# Nanobody variants against a YhcH/YjgK/YiaL family protein

The target is a YhcH/YjgK/YiaL family protein: MIFTNLKDELQNKSLSKKIYECIKFTGENDLKKYEPGKYEVPGTEIKMNIDNYNTKSEDKGMWESHLKYLDVQIMLEGQEYIAVNNIHNLEEEERHVENDFLKHKGPELFRVLLKAGDVLVFYPEDVHMPGLQVEKSENVKKVVFKIDVNLL

The starting nanobody, numbered sequentially along its chain: AVQLQASGGGFVQPGGSLRLSCAASGFTFPSATMNWFRQAPGKEREFVSEIEDDGDDTYYADSVKGRFTISRDNSKNTVYLQMNSLRAEDTATYYCAKQEEDFGIHTGNFYWGQGTQVTVSS

Predicted complex (target, then binder):
């Protein structure tokens, strides 16, 4: 997993080309003005989702991971905690290969506060529980880029 | 297909009340999480309220807390928004929305209904 910020020029230039393209695209476009939906980054094989949701209490959280796609998550508006653990520390509950979605159960190892401008990269082994409230429920807008791991 | 029909908009004086309704079809309504959004002229569409499938868990934008109440009637496949103490800044088109869900998890995306106009002016 990688934690960075849109303003961290040195670290961002050291990332894989496709991950850096996601950060560059976010800096060059006003993604907050996009309607929630599924999009493609022009001229690339990178998919992106513009997500709009409310953060919730931990008891509503769900552990998820992906097999085919790497996530580049960038907070656009609001903030959330994302709980994290390695796939080897959690128990797989459900596997939906066609949907690129695995459900897990088990304890949190740590959590990250993701604020506007923060960037989180999740590889397939990075199991994450997004959408956790910080102090109270709040509305967030987030972009999630999907990169086929075979194209890195 | 998901169909959402919002109604109950109109003109109202500041301090007044309106009740919006959204009739839903084309999905299992009792298991769906439902939202209201609004869009004022020249502004982006913004979150107003959310009600979960059990009806006990509700969420509101800070600008409407204490004035607006979301509710649902699963026997009528209808979600409501009771709007009290209306202000000029509440003037907008109001949209009913159904959350898109994969495996019981909200994807962050929505199915949108047609809007209903609310105008608050003296």
């Amino acid at each position: 997993m990688i934690f960075t910020n849109l303003k961290d020029e040195l670290q961002n230039k050291s990332l894989s080309k496709k991950i850096y393209e996601c950060i560059k695209f976010t800096g060059e476009n006003d993604l907050k003005k996009y309607e929630p939906g599924k999009y493609e980054v022009p001229g690339t094989e990178i998919k992106m989702n513009i997500d709009n949701y409310n953060t919730k209490s931990e008891d509503k959280g769900m552990w998820e991971s992906h097999l085919k796609y790497l996530d580049v998550q960038i907070m656009l508006e609001g903030q959330e905690y994302i709980a994290v653990n390695n796939i080897h520390n959690l128990e797989e509950e459900e596997r939906h290969v066609e949907n690129d979605f695995l459900k897990h159960k088990g304890p949190e190892l740590f959590r990250v506060l993701l604020k506007a401008g923060d960037v989180l990269v999740f590889y397939p082994e990075d199991v994450h529980m997004p959408g956790l409230q910080v102090e109270k429920s709040e509305n967030v807008k987030k972009v999630v880029f999907k990169i086929d791991v075979n194209l890195l | 297909a998901v169909q959402l029909q919002a109604s109950g908009g109109g003109f109202v004086q500041p301090g007044g009340s309106l009740r919006l309704s959204c009739a839903a079809s084309g999905f299992t309504f009792p298991s769906a999480t439902m939202n209201w959004f609004r869009q004022a002229p020249g502004k982006e569409r913004e979150f107003v309220s959310e009600i979960e499938d059990d009806g006990d868990d509700t969420y509101y934008a800070d600008s409407v807390k204490g004035r607006f109440t979301i509710s649902r009637d699963n026997s009528k496949n209808t979600v409501y928004l009771q709007m009290n103490s209306l202000r000029a800044e509440d003037t907008a088109t109001y949209y009913c929305a159904k959350q898109e869900e994969d495996f019981g998890i909200h994807t962050g995306n929505f199915y949108w209904g047609q809007g209903t106009q609310v105008t608050v002016s003296s």

All structures and binding changes described here are computed predictions, not measurements.

## Trial 1: F to N at position 103

Replacing F with N at position 103, in CDR3, gives a far poorer predicted binder than the start. The phenyl ring lies against target H96, N99 and F101, and with asparagine there the nanobody has no reliable placement. A small polar amide probably cannot supply the nonpolar surface those target rings favor. F103 stays.

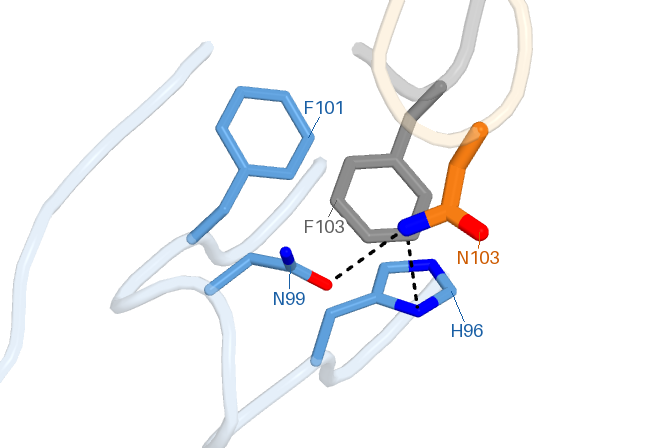
F to N at position 103, with the old side chain in gray, the new one in orange and target H96, N99 and F101 in blue. Throughout, dashed lines are the polar contacts of just the one model drawn; some don't hold up in repeat predictions, and the text doesn't count them.

## Trial 2: P to S at position 30 and F to G at position 110

P to S at position 30 in CDR1, with F to G at position 110 in CDR3, ranks far lower and yields no convincing complex. Binder P30 has no consistent target contact, whereas F110 rests on target P36 and N52. Losing that ring is the likelier cause, though the pair cannot be separated. Neither replacement is kept.

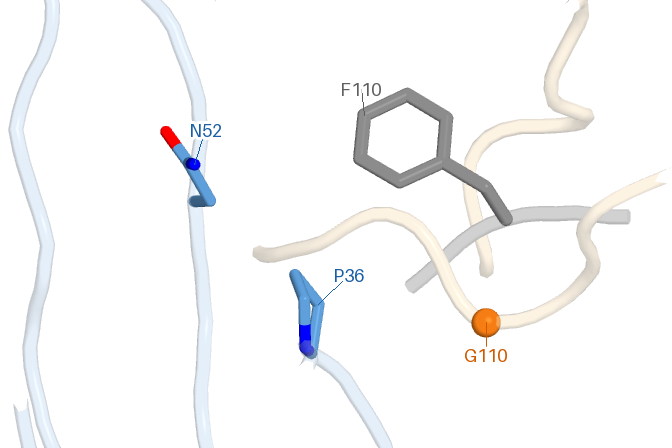
F to G at position 110, beside target P36 and N52.

## Trial 3: F to D at position 103

With F to D at position 103, predicted affinity decreases sharply. The binding mode becomes uncertain, as it does with asparagine. Aspartate gives up the ring's packing against target H96, N99 and F101, and adds a charge that is presumably costly to shield from water. The start remains the best design so far.

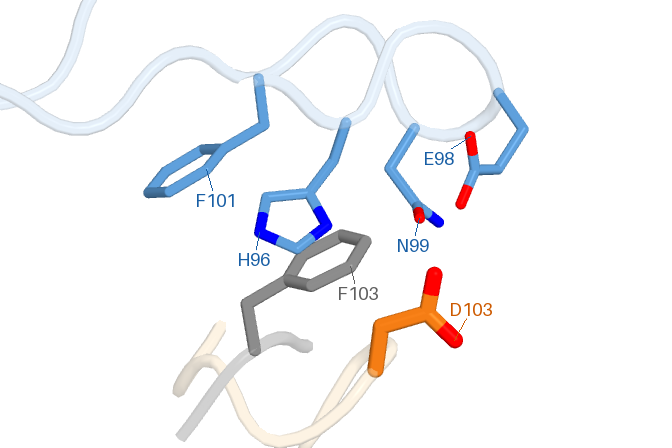
F to D at position 103, near target H96, E98, N99 and F101.

## Trial 4: Y to F at position 59 and F to P at position 103

The calculation strongly disfavors Y to F at position 59, in CDR2, combined with F to P at position 103. Binder Y59 lies along target N54, K56 and S137, and loses only its hydroxyl. Proline both removes the aromatic ring at 103 and constrains the backbone, so I suspect it more, but there is no dependable structure to check. Both are dropped.

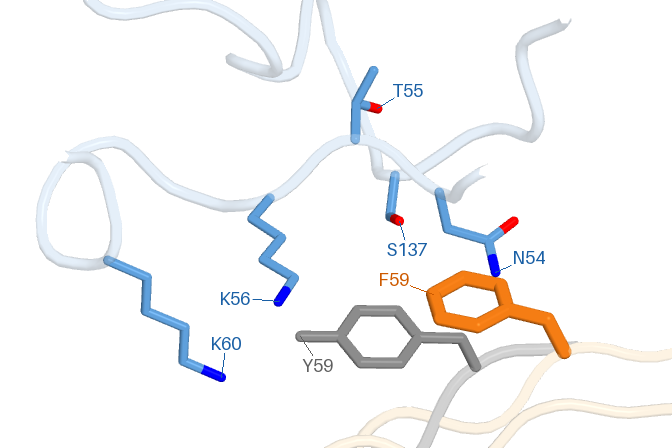
Y to F at position 59, with target N54, T55, K56, K60 and S137.

## Trial 5: G to Q at position 108

G to Q at position 108, in CDR3, has a large negative predicted effect. Glycine makes a main-chain hydrogen bond with the backbone of target N52, while glutamine only grazes target D51 and Y53. Two framework contacts also go: binder F37 with target N52, and binder W112 with target P36. A side chain here may keep the backbones apart, so glycine stays.

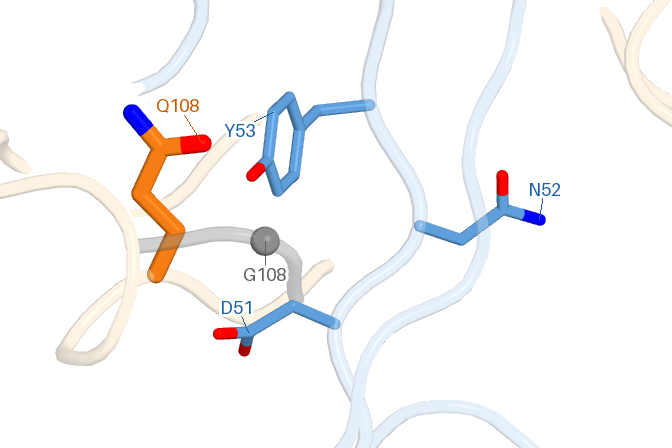
G to Q at position 108, beside target D51, N52 and Y53.

## Trial 6: N to S at position 109

N to S at position 109, in CDR3, ranks higher. Asparagine sits against target G37, whereas serine just brushes target K38, and neighboring binder G108 gains a backbone hydrogen bond to target D51. The smaller side chain may let the loop settle more comfortably. This variant becomes the best design so far.

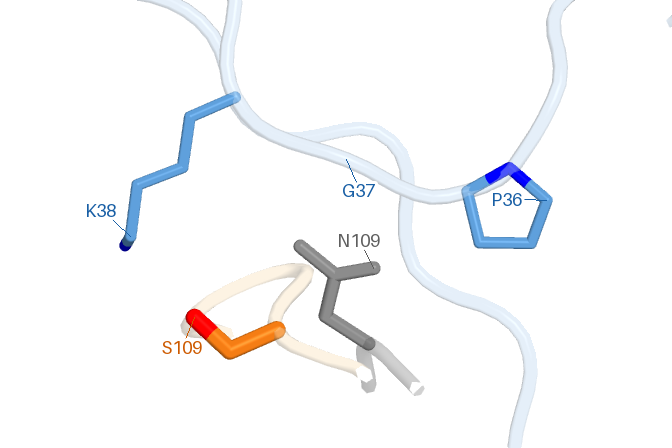
N to S at position 109, near target P36, G37 and K38.

## Trial 7: D to A at position 56 and D to L at position 102

Predicted affinity increases with D to A at position 56 in CDR2 and D to L at position 102 in CDR3. Position 56 makes no lasting target contact either way. At 102, aspartate skims target F101, while leucine packs against target N99. Binder G108 also trades its bond to target D51 for the backbone pairing with target N52. Better packing or less negative charge could be responsible, and neither replacement can claim the gain alone. Both are carried forward.

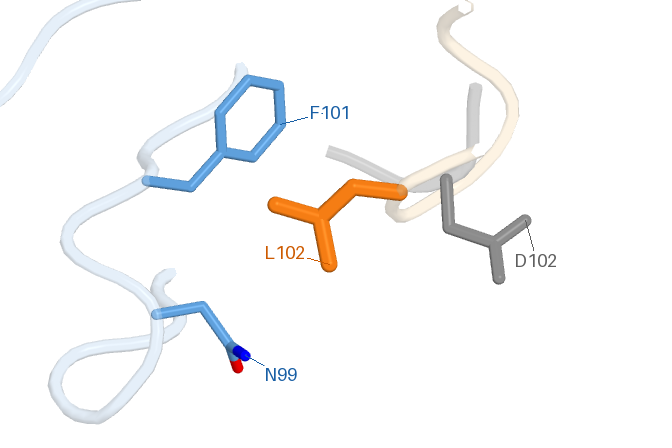
D to L at position 102, with target N99 and F101.

## Trial 8: L to N at position 102 and T to Y at position 107

L to N at position 102 and T to Y at position 107, both in CDR3, leave predicted affinity about the same. The contact with target N99 becomes slight, position 107 swaps a glancing contact with target D51 for one with target F101, and binder H106 comes off target Y53. Leucine's packing thus seems dispensable, unless tyrosine compensates. The best design so far keeps L102 and T107.

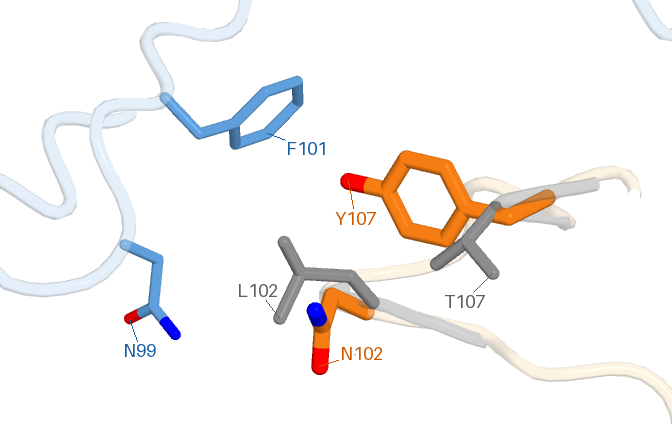
L to N at position 102 and T to Y at position 107, near target N99 and F101.

## Trial 9: S to Y at position 109

S to Y at position 109 makes a poorer predicted binder. Serine only grazes target P36 and G37; tyrosine presses against G37, and binder H106 loses its contact with target Y53. Asparagine also leans on target G37 and ranks below serine, which suggests that bulk here hinders the loop's fit. Serine is retained.

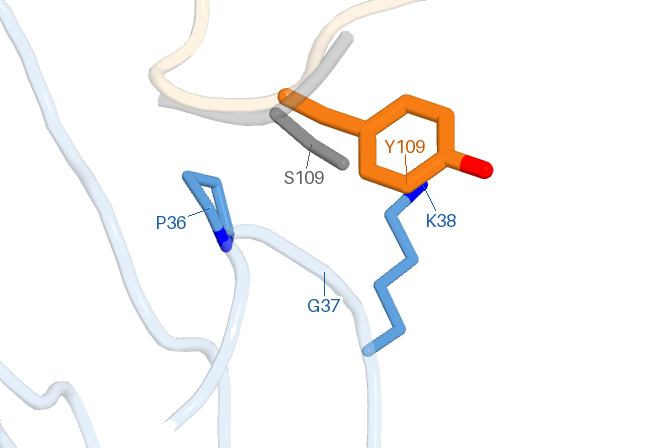
S to Y at position 109, beside target P36, G37 and K38.

## Trial 10: F to G at position 103 and G to M at position 108

Together, F to G at position 103 and G to M at position 108 rank far lower and are set aside. No trustworthy complex emerges. One replacement strips away the packing against target H96, N99 and F101, and the other adds a side chain where the backbone pairs with target N52. Earlier trials suggest that either could suffice.

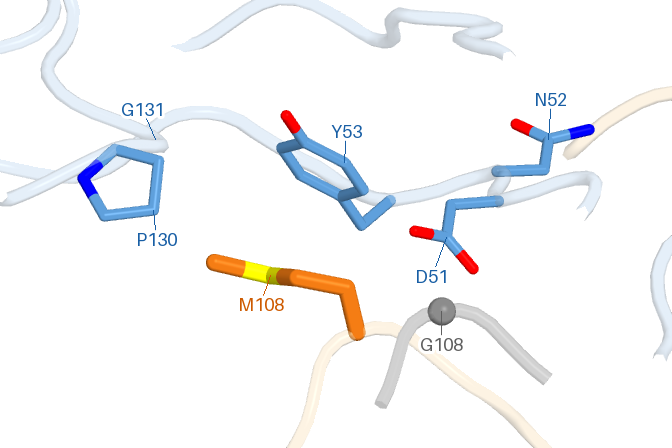
G to M at position 108, with target D51, N52, Y53, P130 and G131.

## Trial 11: T to H at position 107

The predicted effect of T to H at position 107 is roughly neutral. Threonine hardly reaches target D51, and histidine finds no steady partner. Binder H106 again leaves target Y53 without evident cost, so that contact probably contributes little. T107 stays.

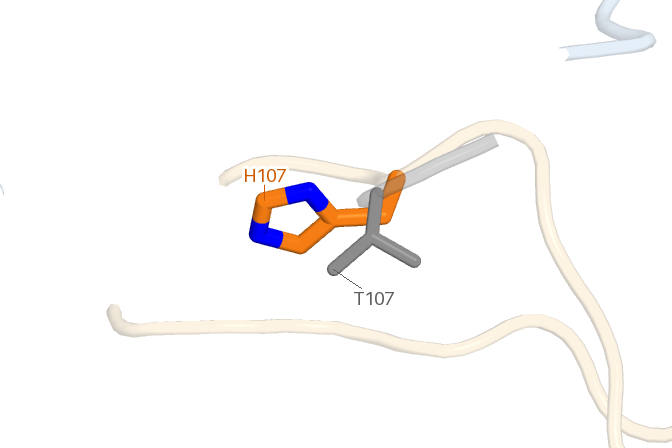
T to H at position 107, with no target residue close enough to draw.

## Trial 12: I to V at position 105 and F to T at position 110

I to V at position 105 with F to T at position 110, both in CDR3, is disfavored by the calculation. Valine keeps isoleucine's contacts with target M62 and F101 and adds target E64, and threonine still meets target P36. Binder Q99 gains a hydrogen bond to the target N52 backbone. However, binder E100 loses its salt bridge to target K38, F103 its packing against target N99, and G108 its bond to target N52. The smaller residues may reseat the loop, and neither is kept.

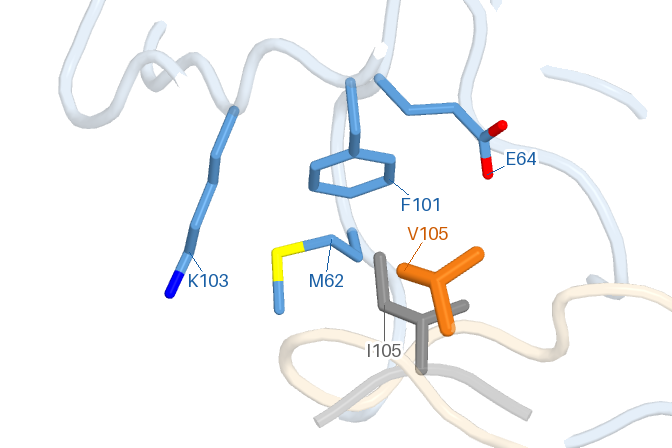
I to V at position 105, near target M62, E64, F101 and K103.

## Trial 13: F to D at position 110

Predicted affinity decreases steeply with F to D at position 110. The ring covers target P36 in the best design so far, and with aspartate the nanobody cannot be placed reliably. Aromatic faces stack well on proline, whereas a carboxylate is likely a poor partner for it. F110 remains.

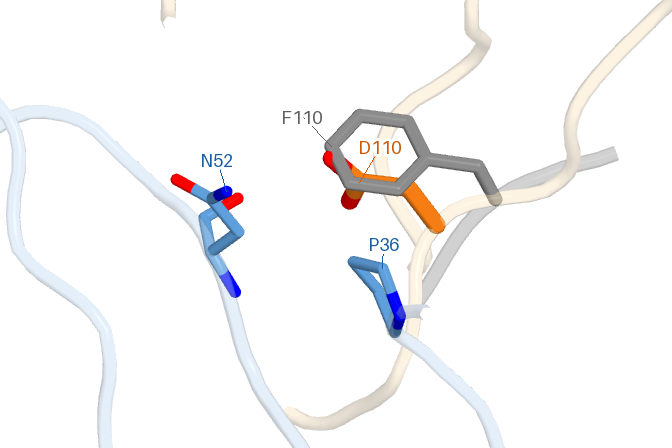
F to D at position 110, beside target P36 and N52.

## Trial 14: E to P at position 100

E to P at position 100, in CDR3, ranks far lower. The salt bridge to target K38 disappears and the nanobody shifts. Binder E52 and I105 gain packing against target K60 and Y53, respectively, and binder H106 hydrogen-bonds to target E64. Meanwhile binder Y59, L102 and I105 come away from target N54, N99 and M62, respectively. The lost charge and proline's backbone constraint may both contribute. E100 is retained.

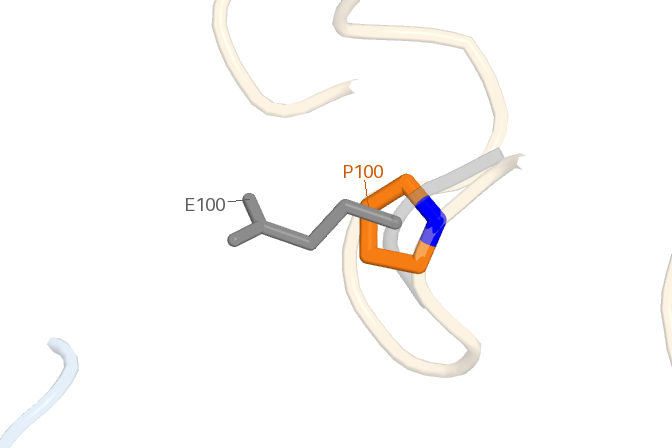
E to P at position 100, with the old binder laid onto the new pose and no target residue close enough to draw.

## Trial 15: F to I at position 103 and H to P at position 106

F to I at position 103 with H to P at position 106, both in CDR3, gives a better predicted binder. Isoleucine meets the same target residues as phenylalanine, H96, N99 and F101, so an aromatic ring is apparently unnecessary. Proline gives up histidine's contact with target Y53 and makes no steady one of its own. The contacts do not explain the gain, though proline might stiffen the loop usefully. Both replacements enter the best design so far.

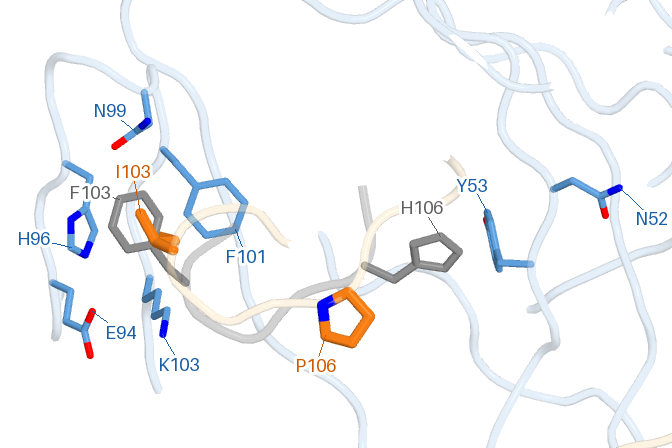
F to I at position 103 and H to P at position 106, among target residues including Y53, H96, N99 and F101.

## Trial 16: Y to D at position 59 and S to H at position 109

The predicted effect of Y to D at position 59 with S to H at position 109 is strongly negative, and the binding mode is unresolved. Aspartate removes the ring lying along target N54, K56 and S137. Histidine adds bulk where serine lightly touches target P36, G37 and D51. Either could do the damage, and both are discarded.

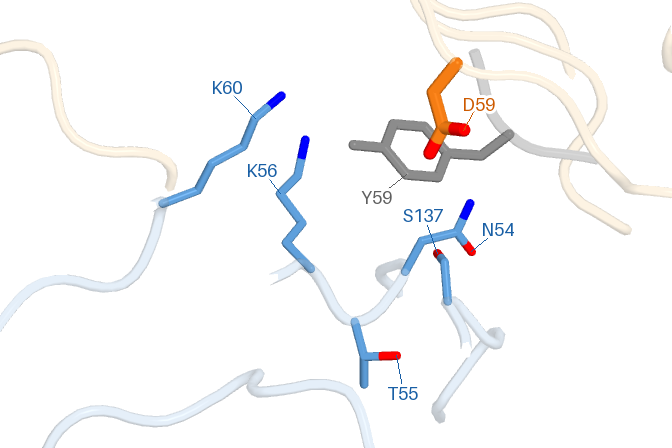
Y to D at position 59, with target N54, T55, K56, K60 and S137.

## Trial 17: E to S at position 50 and G to K at position 108

E to S at position 50, in CDR2, with G to K at position 108 is heavily disfavored by the calculation, leaving no credible complex. Binder E50 hydrogen-bonds to target N54 and forms a salt bridge with target K56, which a short neutral serine cannot reproduce. Lysine may crowd the backbone pairing with target N52. Their separate costs are unknown, and neither is carried forward.

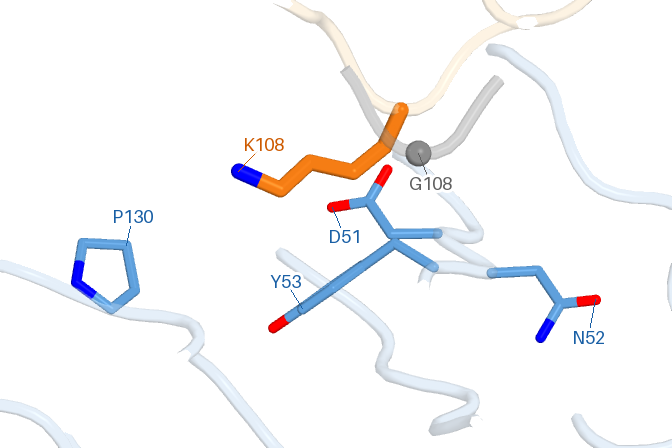
G to K at position 108, near target D51, N52, Y53 and P130.

## The resulting design

The best design overall comes from trial 15 and ranks far higher than the start. It carries D to A at position 56, D to L at position 102, F to I at position 103, H to P at position 106 and N to S at position 109.

Its sequence: AVQLQASGGGFVQPGGSLRLSCAASGFTFPSATMNWFRQAPGKEREFVSEIEDDGADTYYADSVKGRFTISRDNSKNTVYLQMNSLRAEDTATYYCAKQEELIGIPTGSFYWGQGTQVTVSS

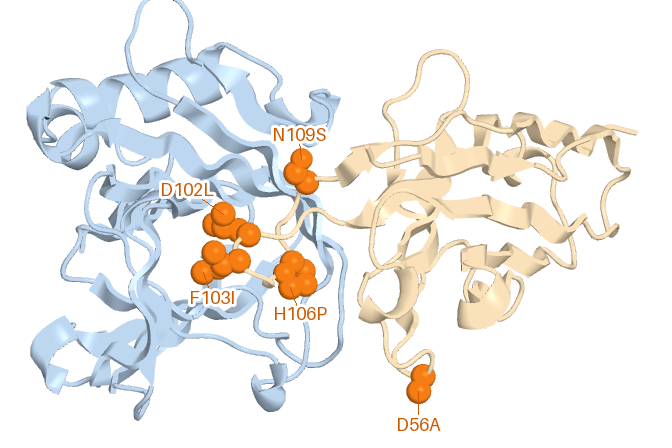
The whole final complex, with the target in pale blue, the binder in pale orange and side chains that differ from the start as orange spheres.

## What this target wants from a binder

The predictions favor a CDR3 that lays nonpolar side chains around target F101: binder L102, I103 and I105 all meet it. Position 103 has the clearest preference, for a substantial hydrophobic residue such as isoleucine or phenylalanine. Further along, the calculation favors glycine at 108 for backbone pairing with target N52, a small serine at 109, and phenylalanine at 110 over target P36. Position 107 appears tolerant, and 106 needs no target contact.

Acidic binder residues face the target's lysines in the modelled complex: E100 pairs with K38, E50 and E52 with K56, and E52 and D57 with K60. Binder Y59 and framework F37, F47 and W112 add aromatic packing around target P36, N52 and N54. Of these binder positions only 100 is tested alone, so the case for the others rests mainly on their contacts.

The predictions argue against small polar or acidic residues at 103, added bulk at 108 or 109, aspartate at 110 and proline at 100. A new local contact is no guarantee of higher predicted affinity, especially when it comes at the expense of the backbone pairing or the salt bridge to target K38.